Interviewer: The target is CysO, a bacterial sulfur carrier protein, with this sequence: MAKILIPTPLRHFVNGQDAVEIAGATVGECLEKLTTDFGDLRKNLFNDEGKLRSFVNVYLNDEDIRYLDKTATAAGDRDTISIVPSIAGGR

The starting design is a 66-residue minibinder: NNSIYDDLEELYKEILKMAKEVDMDDDMKILAEMFKEAIKYATPSESEALKKLMEEFLEYLKERKN

The predicted pose of the binder on its target:
């Protein structure tokens, strides 16, 4: 399972957890399963078109997935996915 | 008397005031709503990270106003 680190302002949507373990083949699949399990979190991460919101930045093991394969970036056991809300770091 | 939560509430009030003067897209509207809920539930240690994000958002609003 990948470990998804939950940013501080969103932890209340996941029962106060700082991390949630999700099984998925890609970052996108992990985020889809996360937001299926915690539905109120979904609209904070994804727009109505199913794309990550502009203030949501996602890292795989400290690398911004925008410089990898974006949500198609492979993820697996021992990987850490970080969700980081930021305006200055995003486009 | 002055706490991190007082700082967050003051920032949120300033954000709301500035947001009336900026045409925000849907993503930024969602982010603004996220602050309202996050302030309610943040622990003291979580509040420092939240404060930094709210300060970034306020700077974003100031840049769009100008």
């Amino acid at each position: 399972m990948a470990k998804i680190l939950i940013p501080t302002p969103l932890r209340h949507f996941v029962n106060g957890q700082d991390a949630v373990e999700i099984a998925g083949a890609t970052v996108g699949e992990c985020l889809e399963k996360l937001t299926t399990d915690f539905g109120d979190l979904r609209k904070n991460l994804f727009n109505d078109e199913g794309k990550l919101r502009s203030f949501v930045n996602v890292y795989l093991n400290d690398e911004d997935i925008r410089y990898l394969d974006k949500t198609a970036t492979a993820a697996g056991d021992r990987d850490t996915i970080s969700i980081v809300p930021s305006i200055a770091g995003g486009r | 008397n002055n706490s991190i939560y007082d700082d967050l509430e003051e920032l949120y009030k300033e954000i709301l005031k500035m947001a009336k003067e900026v045409d925000m897209d849907d993503d930024m509207k969602i982010l603004a709503e996220m602050f309202k809920e996050a302030i309610k539930y943040a622990t003291p240690s979580e509040s420092e990270a939240l404060k930094k994000l709210m300060e970034e958002f306020l700077e974003y609003l100031k840049e769009r106003k100008n």

Where do they meet?

Designer: The binder's second and third helices cover three stretches of CysO, around Thr8 to His12, Arg53 to Phe55, and Pro85 to Ile87. Every structure and outcome here is a computer prediction, not a measurement.

Interviewer: What happens when the binder has valine in place of Ile30, phenylalanine in place of Leu31 and tyrosine in place of Leu53?

Designer: Ile30 touches CysO's Arg53 and Phe55, Leu31 its Phe55 and Ile87, and Leu53 its Pro85. Predicted binding is improved, making this mutant the running best. Phe31 additionally reaches target Pro85, and Tyr53 target Pro9, probably because broad aromatic rings fit well against prolines.

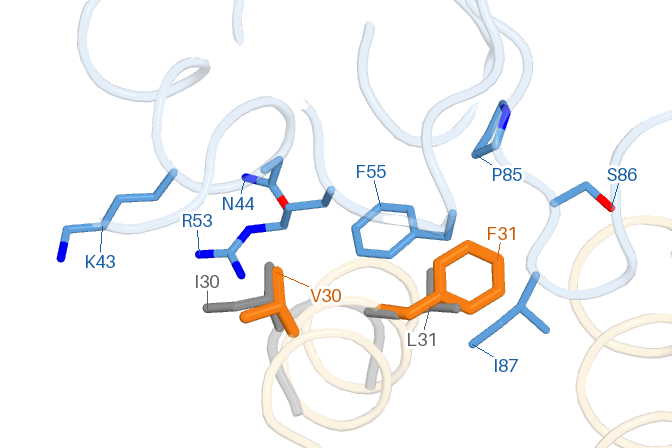
Valine in place of Ile30 and phenylalanine in place of Leu31 near target Phe55 and Pro85, with old side chains gray, new ones orange and target residues blue. The close-ups each come from a single predicted structure, whose polar contacts are dashed; the discussion ignores those that don't recur across predictions.

Interviewer: And aspartate in place of Met28, isoleucine in place of Val30 and tyrosine in place of Met34?

Designer: Met28 meets CysO's Ile87, Val30 its Arg53 and Phe55, and Met34 its Pro9, Leu10 and Pro85. This mutant ranks far lower. Tyr34 hydrogen-bonds to target Asn44's backbone, but Asp28 loses contact and binder Tyr53 leaves both prolines. The bulkier Tyr34 may disturb neighboring packing.

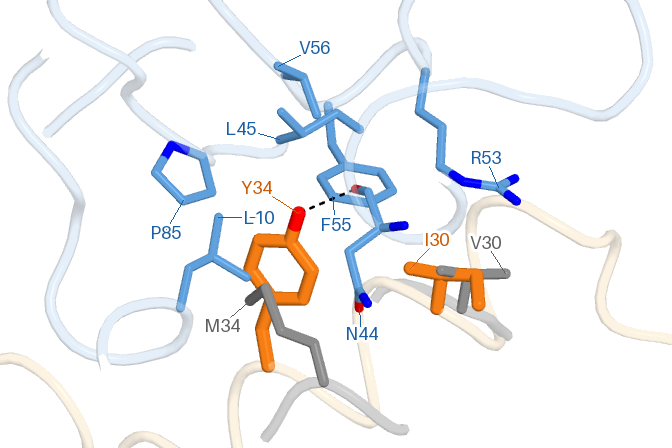
Tyrosine in place of Met34 and isoleucine in place of Val30, beside target Asn44 and Phe55.

Interviewer: What about threonine in place of Asp25, serine in place of Glu37, histidine in place of Tyr41 and valine in place of Ala42?

Designer: Glu37 grazes target His12 and Tyr41 rests against it; the other two, in loops, lack steady contact. The predicted effect is positive, so all four are kept. Ser37 hydrogen-bonds to His12, His41 stays against it, and Val42 brushes target Thr8. The new bond may help, though no mutation is isolated.

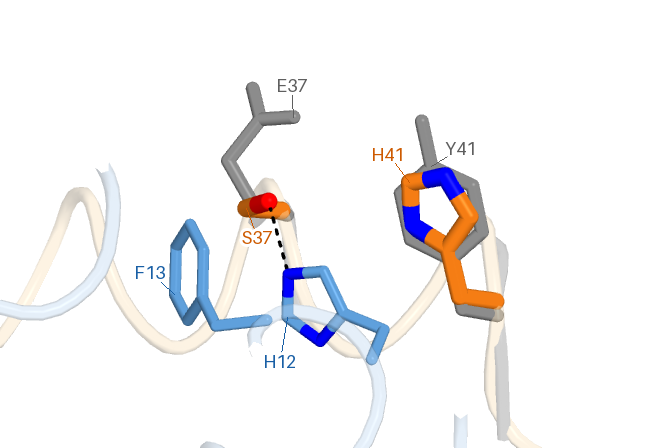
Serine in place of Glu37 and histidine in place of Tyr41, beside target His12 and Phe13.

Interviewer: Leucine in place of Met24, glycine in place of Ala38, aspartate in place of Glu46 and leucine in place of Tyr53?

Designer: Met24 has no stable partner. Ala38 contacts CysO's Pro9, Tyr53 its Pro9 and Pro85, and Glu46 its Thr8 and, through a salt bridge, Arg11. Predicted binding is greatly reduced. Asp46 keeps the bridge, but Gly38 only skims Pro9 and Leu53 misses it, suggesting that this proline needs covering.

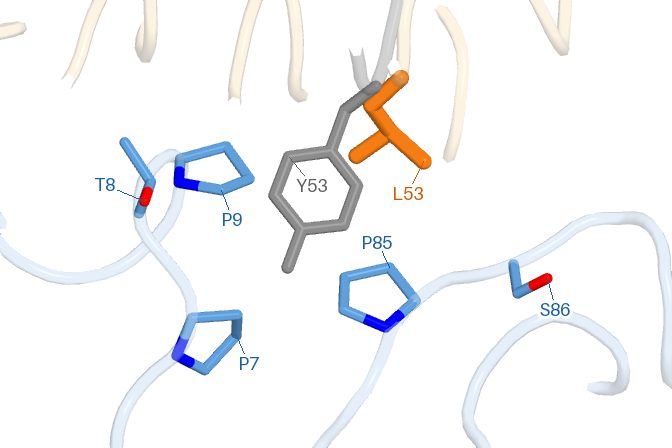
Leucine in place of Tyr53, near target Pro9 and Pro85.

Interviewer: How about methionine in place of Phe31, alanine in place of Val42, methionine in place of Glu46 and leucine in place of Tyr53?

Designer: Phe31 lies against CysO's Phe55, Pro85 and Ile87, Val42 brushes its Thr8, Glu46 pairs with its Arg11, and Tyr53 spans both prolines. The mutant is far inferior by the score. Met31 loses Pro85, Leu53 loses Pro9, and uncharged Met46 cannot form the salt bridge; each loss could contribute.

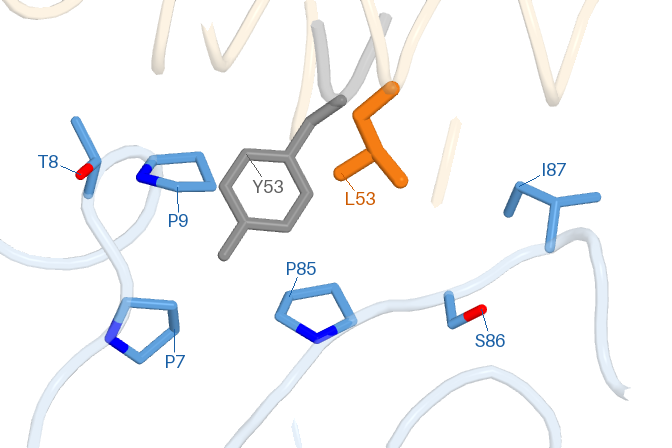
Leucine in place of Tyr53, with target Pro9, Pro85 and Ile87.

Interviewer: Glutamine in place of Met28, aspartate in place of Ala49 and valine in place of Tyr60?

Designer: Tyr60 leans on target Ile87, which Met28 just reaches, and Ala49 grazes target Thr8. These mutations are predicted to weaken binding sharply. Yet Asp49 hydrogen-bonds to Thr8, and Val60 touches target Ile87 and Ala88, so the contacts don't explain the drop.

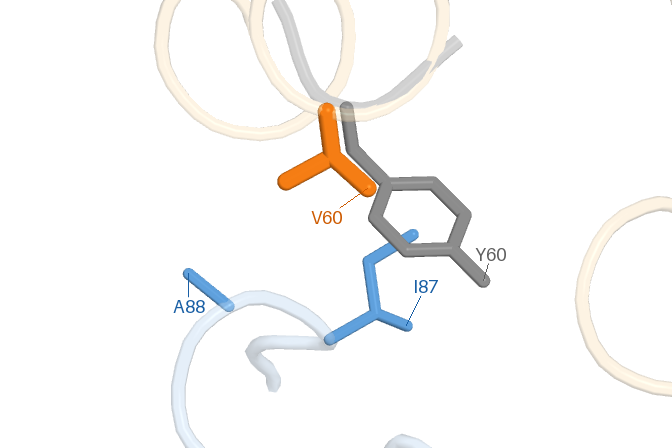
Valine in place of Tyr60, beside target Ile87 and Ala88.

Interviewer: What of leucine in place of Phe31, alanine in place of Ser37 and proline in place of Ala38?

Designer: Phe31 covers CysO's Phe55, Pro85 and Ile87, Ser37 bonds to its His12, and Ala38 meets its Pro9. The predicted effect is strongly negative. Leu31 retains only Phe55, and Ala37 touches His12 without the hydrogen bond. Pro38 also reaches His12, but may distort the second helix.

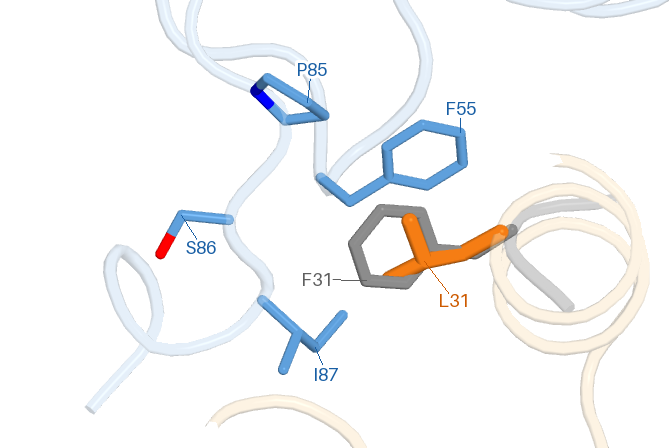
Leucine in place of Phe31, near target Phe55, Pro85 and Ile87.

Interviewer: And aspartate in place of Glu46, aspartate in place of Ala49 and isoleucine in place of Leu50?

Designer: Glu46 engages CysO's Thr8 and Arg11, Ala49 skims its Thr8, and Leu50 touches its Pro9. This mutant ranks higher and becomes the running best. Asp46 preserves the salt bridge, Asp49 hydrogen-bonds to Thr8, and Ile50 contacts both Thr8 and Pro9. A closer fit around Thr8 seems likely. Both aspartates also appear in lower-ranking mutants, so a group's result cannot be assigned to each member.

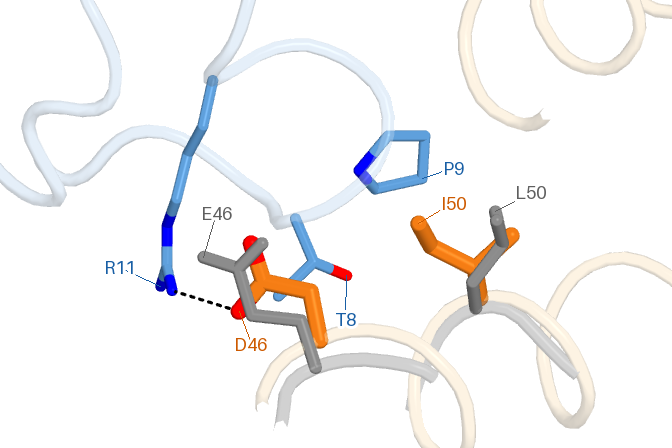
Aspartate in place of Glu46 and isoleucine in place of Leu50, by target Thr8, Pro9 and Arg11.

Interviewer: Isoleucine in place of Val30, tryptophan in place of Phe31 and leucine in place of Ala38?

Designer: Val30 and Phe31 share target Phe55, and Ala38 sits against target Pro9. Predicted binding is much reduced. Ile30 adds target Asn44 and Leu38 target His12, but binder Met34 loses target Pro85, Met28 loses target Ile87, and Asp46's salt bridge breaks. The extra bulk may unseat the helices.

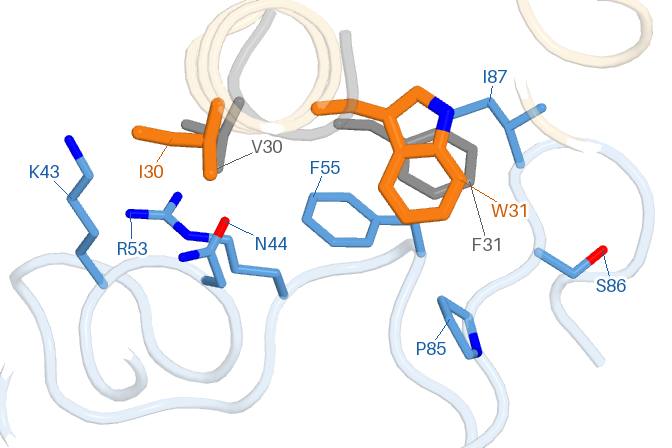
Tryptophan in place of Phe31 and isoleucine in place of Val30, near target Asn44, Phe55 and Pro85.

Interviewer: What about glycine in place of Ala38, methionine in place of Asp46 and arginine in place of Glu56?

Designer: Ala38 touches CysO's Pro9, Asp46 pairs with its Arg11, and Glu56 hydrogen-bonds to its Ser86. The mutant ranks much lower. Both polar links disappear and Gly38 hardly reaches Pro9, any of which might account for it.

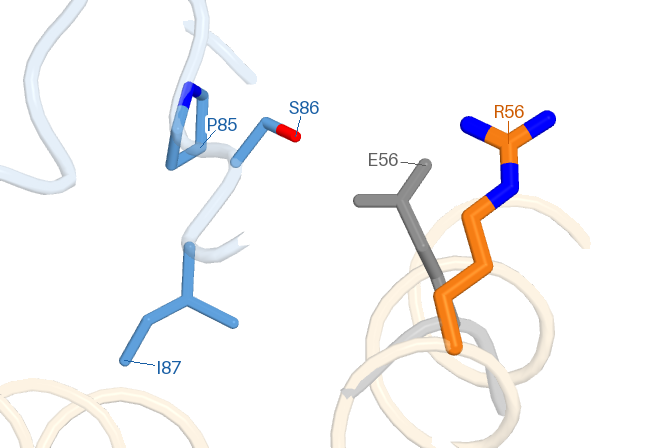
Arginine in place of Glu56, near target Ser86.

Interviewer: Leucine in place of Ile50, histidine in place of Tyr60 and leucine in place of Arg64?

Designer: Ile50 contacts CysO's Thr8 and Pro9, and Tyr60 its Ile87 and Ala88; Arg64 has no lasting partner. The predicted effect is negative. Leu50 gives up Thr8 and His60 gives up Ala88, so thinner packing is a plausible cause.

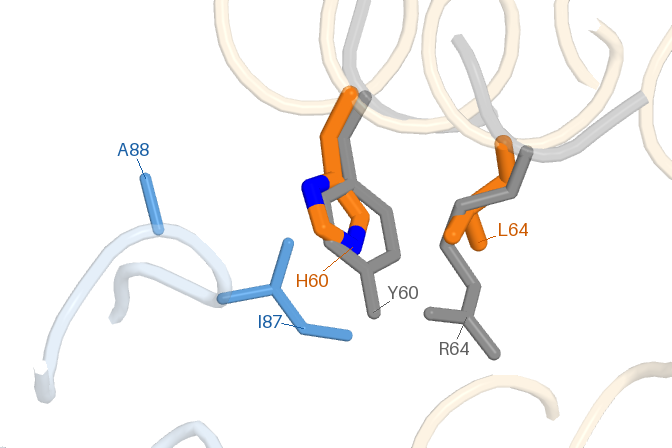
Histidine in place of Tyr60 and leucine in place of Arg64, with target Ile87 and Ala88.

Interviewer: And glycine in place of Glu9, glutamate in place of Asp26 and alanine in place of Lys40?

Designer: None of the three touches CysO consistently. Predicted binding is essentially unchanged, and the running best stands. Glu26 approaches target Asp48, also negative, apparently at little net cost.

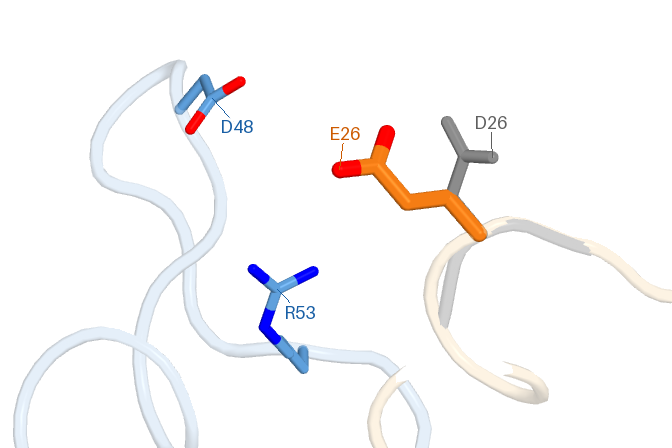
Glutamate in place of Asp26, near target Asp48 and Arg53.

Interviewer: Tyrosine in place of Asp46, methionine in place of Ile50 and phenylalanine in place of Tyr53?

Designer: Asp46 bridges to CysO's Arg11, Ile50 meets its Thr8 and Pro9, and Tyr53 its Pro9 and Pro85. By the score, this mutant is far inferior. Tyr46 hydrogen-bonds to target Gly16's backbone but forfeits the salt bridge, and Met50 loses Thr8. Those losses may be responsible; Phe53 keeps both prolines, though its missing hydroxyl could matter too.

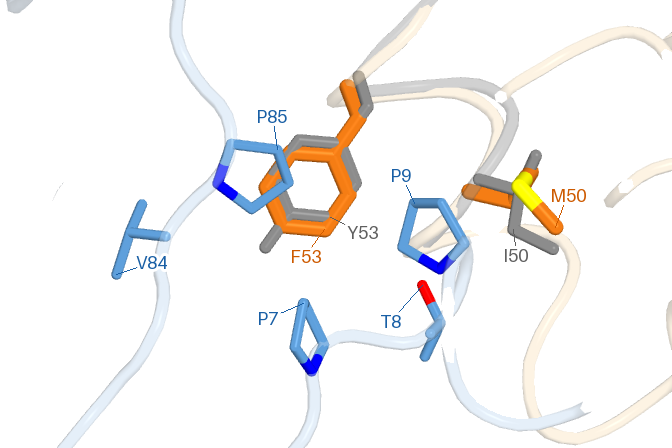
Phenylalanine in place of Tyr53 and methionine in place of Ile50, by target Thr8, Pro9 and Pro85.

Interviewer: How about proline in place of Asp27, leucine in place of Met34 and glutamine in place of Asp49?

Designer: Asp27 forms a salt bridge with CysO's Arg53 and hydrogen bonds with its Ser54. Met34 covers its Pro9, Leu10 and Pro85, and Asp49 bonds to its Thr8. The mutations are predicted to weaken binding greatly. No reliable pose emerges, so new contacts are unknown, but losing Asp27's charge is one suspect.

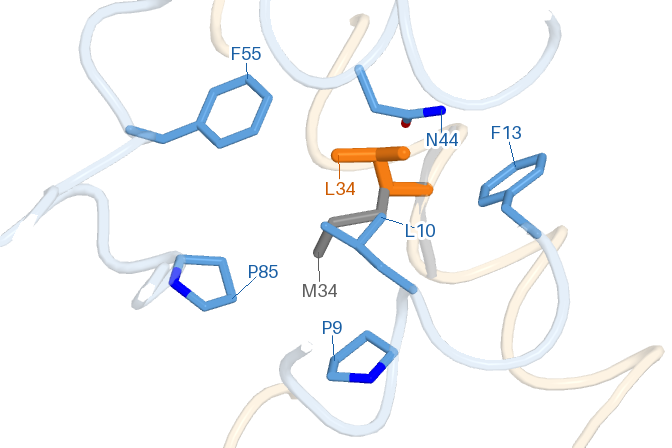
Leucine in place of Met34, overlaid on the running best's pose near target Pro9, Leu10 and Pro85.

Interviewer: Tryptophan in place of Asp27, phenylalanine in place of Tyr53 and histidine in place of Glu56?

Designer: Asp27 holds CysO's Arg53 and Ser54, Tyr53 its Pro9 and Pro85, and Glu56 its Ser86. This mutant ranks far lower, and its placement is again uncertain. Both unplaced mutants lack Asp27, suggesting an anchoring role without isolating it.

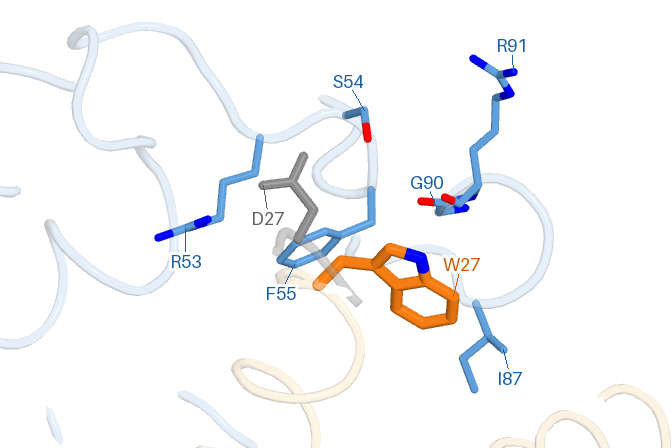
Tryptophan in place of Asp27, with target Arg53, Ser54 and Phe55.

Interviewer: And isoleucine in place of Phe31, glutamate in place of Ala38 and methionine in place of Ile50?

Designer: Phe31 rests on CysO's Phe55, Pro85 and Ile87, while Ala38 and Ile50 share its Pro9. Predicted binding is sharply reduced. Glu38 hydrogen-bonds to target His12's backbone, but Ile31 and binder Met34 lose Pro85, and binder Glu56 loses its bond to target Ser86. A looser fit along that stretch may outweigh the gain.

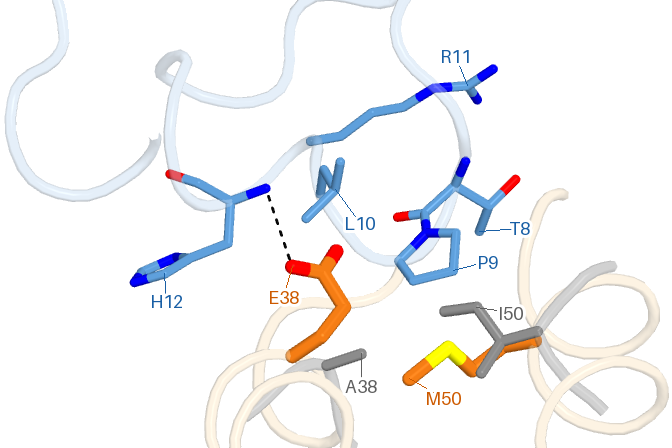
Glutamate in place of Ala38 and methionine in place of Ile50, near target Thr8, Pro9 and His12.

Interviewer: Which design is best overall?

Designer: The one carrying Thr25, Val30, Phe31, Ser37, His41, Val42, Asp46, Asp49, Ile50 and Tyr53. It ranks far higher than the start, with a confidently predicted interface: NNSIYDDLEELYKEILKMAKEVDMTDDMKVFAEMFKSAIKHVTPSDSEDIKKYMEEFLEYLKERKN

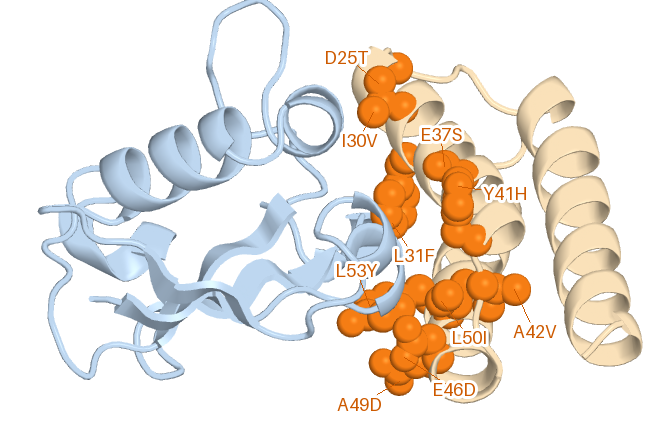
The final complex, with CysO pale blue, the binder pale orange and side chains differing from the start as orange spheres.

Interviewer: So what does CysO want from a binder?

Designer: The predictions favor a hydrophobic center with polar anchors, though grouped mutations leave individual roles inferred. The center has aromatic rings at binder positions 31 and 53, methionine at 34 and isoleucine at 50, together covering target Pro9, Phe55, Pro85 and Ile87. Small Val30 and Ala38 sit alongside, and Tyr60 covers target Ile87 and Ala88.

For anchors, they favor acidic side chains at 27 for target Arg53 and Ser54, at 46 for its Arg11, at 49 for its Thr8 and at 56 for its Ser86, plus serine at 37 for its His12.

They disfavor removing those acids, shrinking or enlarging binder Phe31 or Ala38, and uncovering the target's prolines, even in exchange for a new hydrogen bond.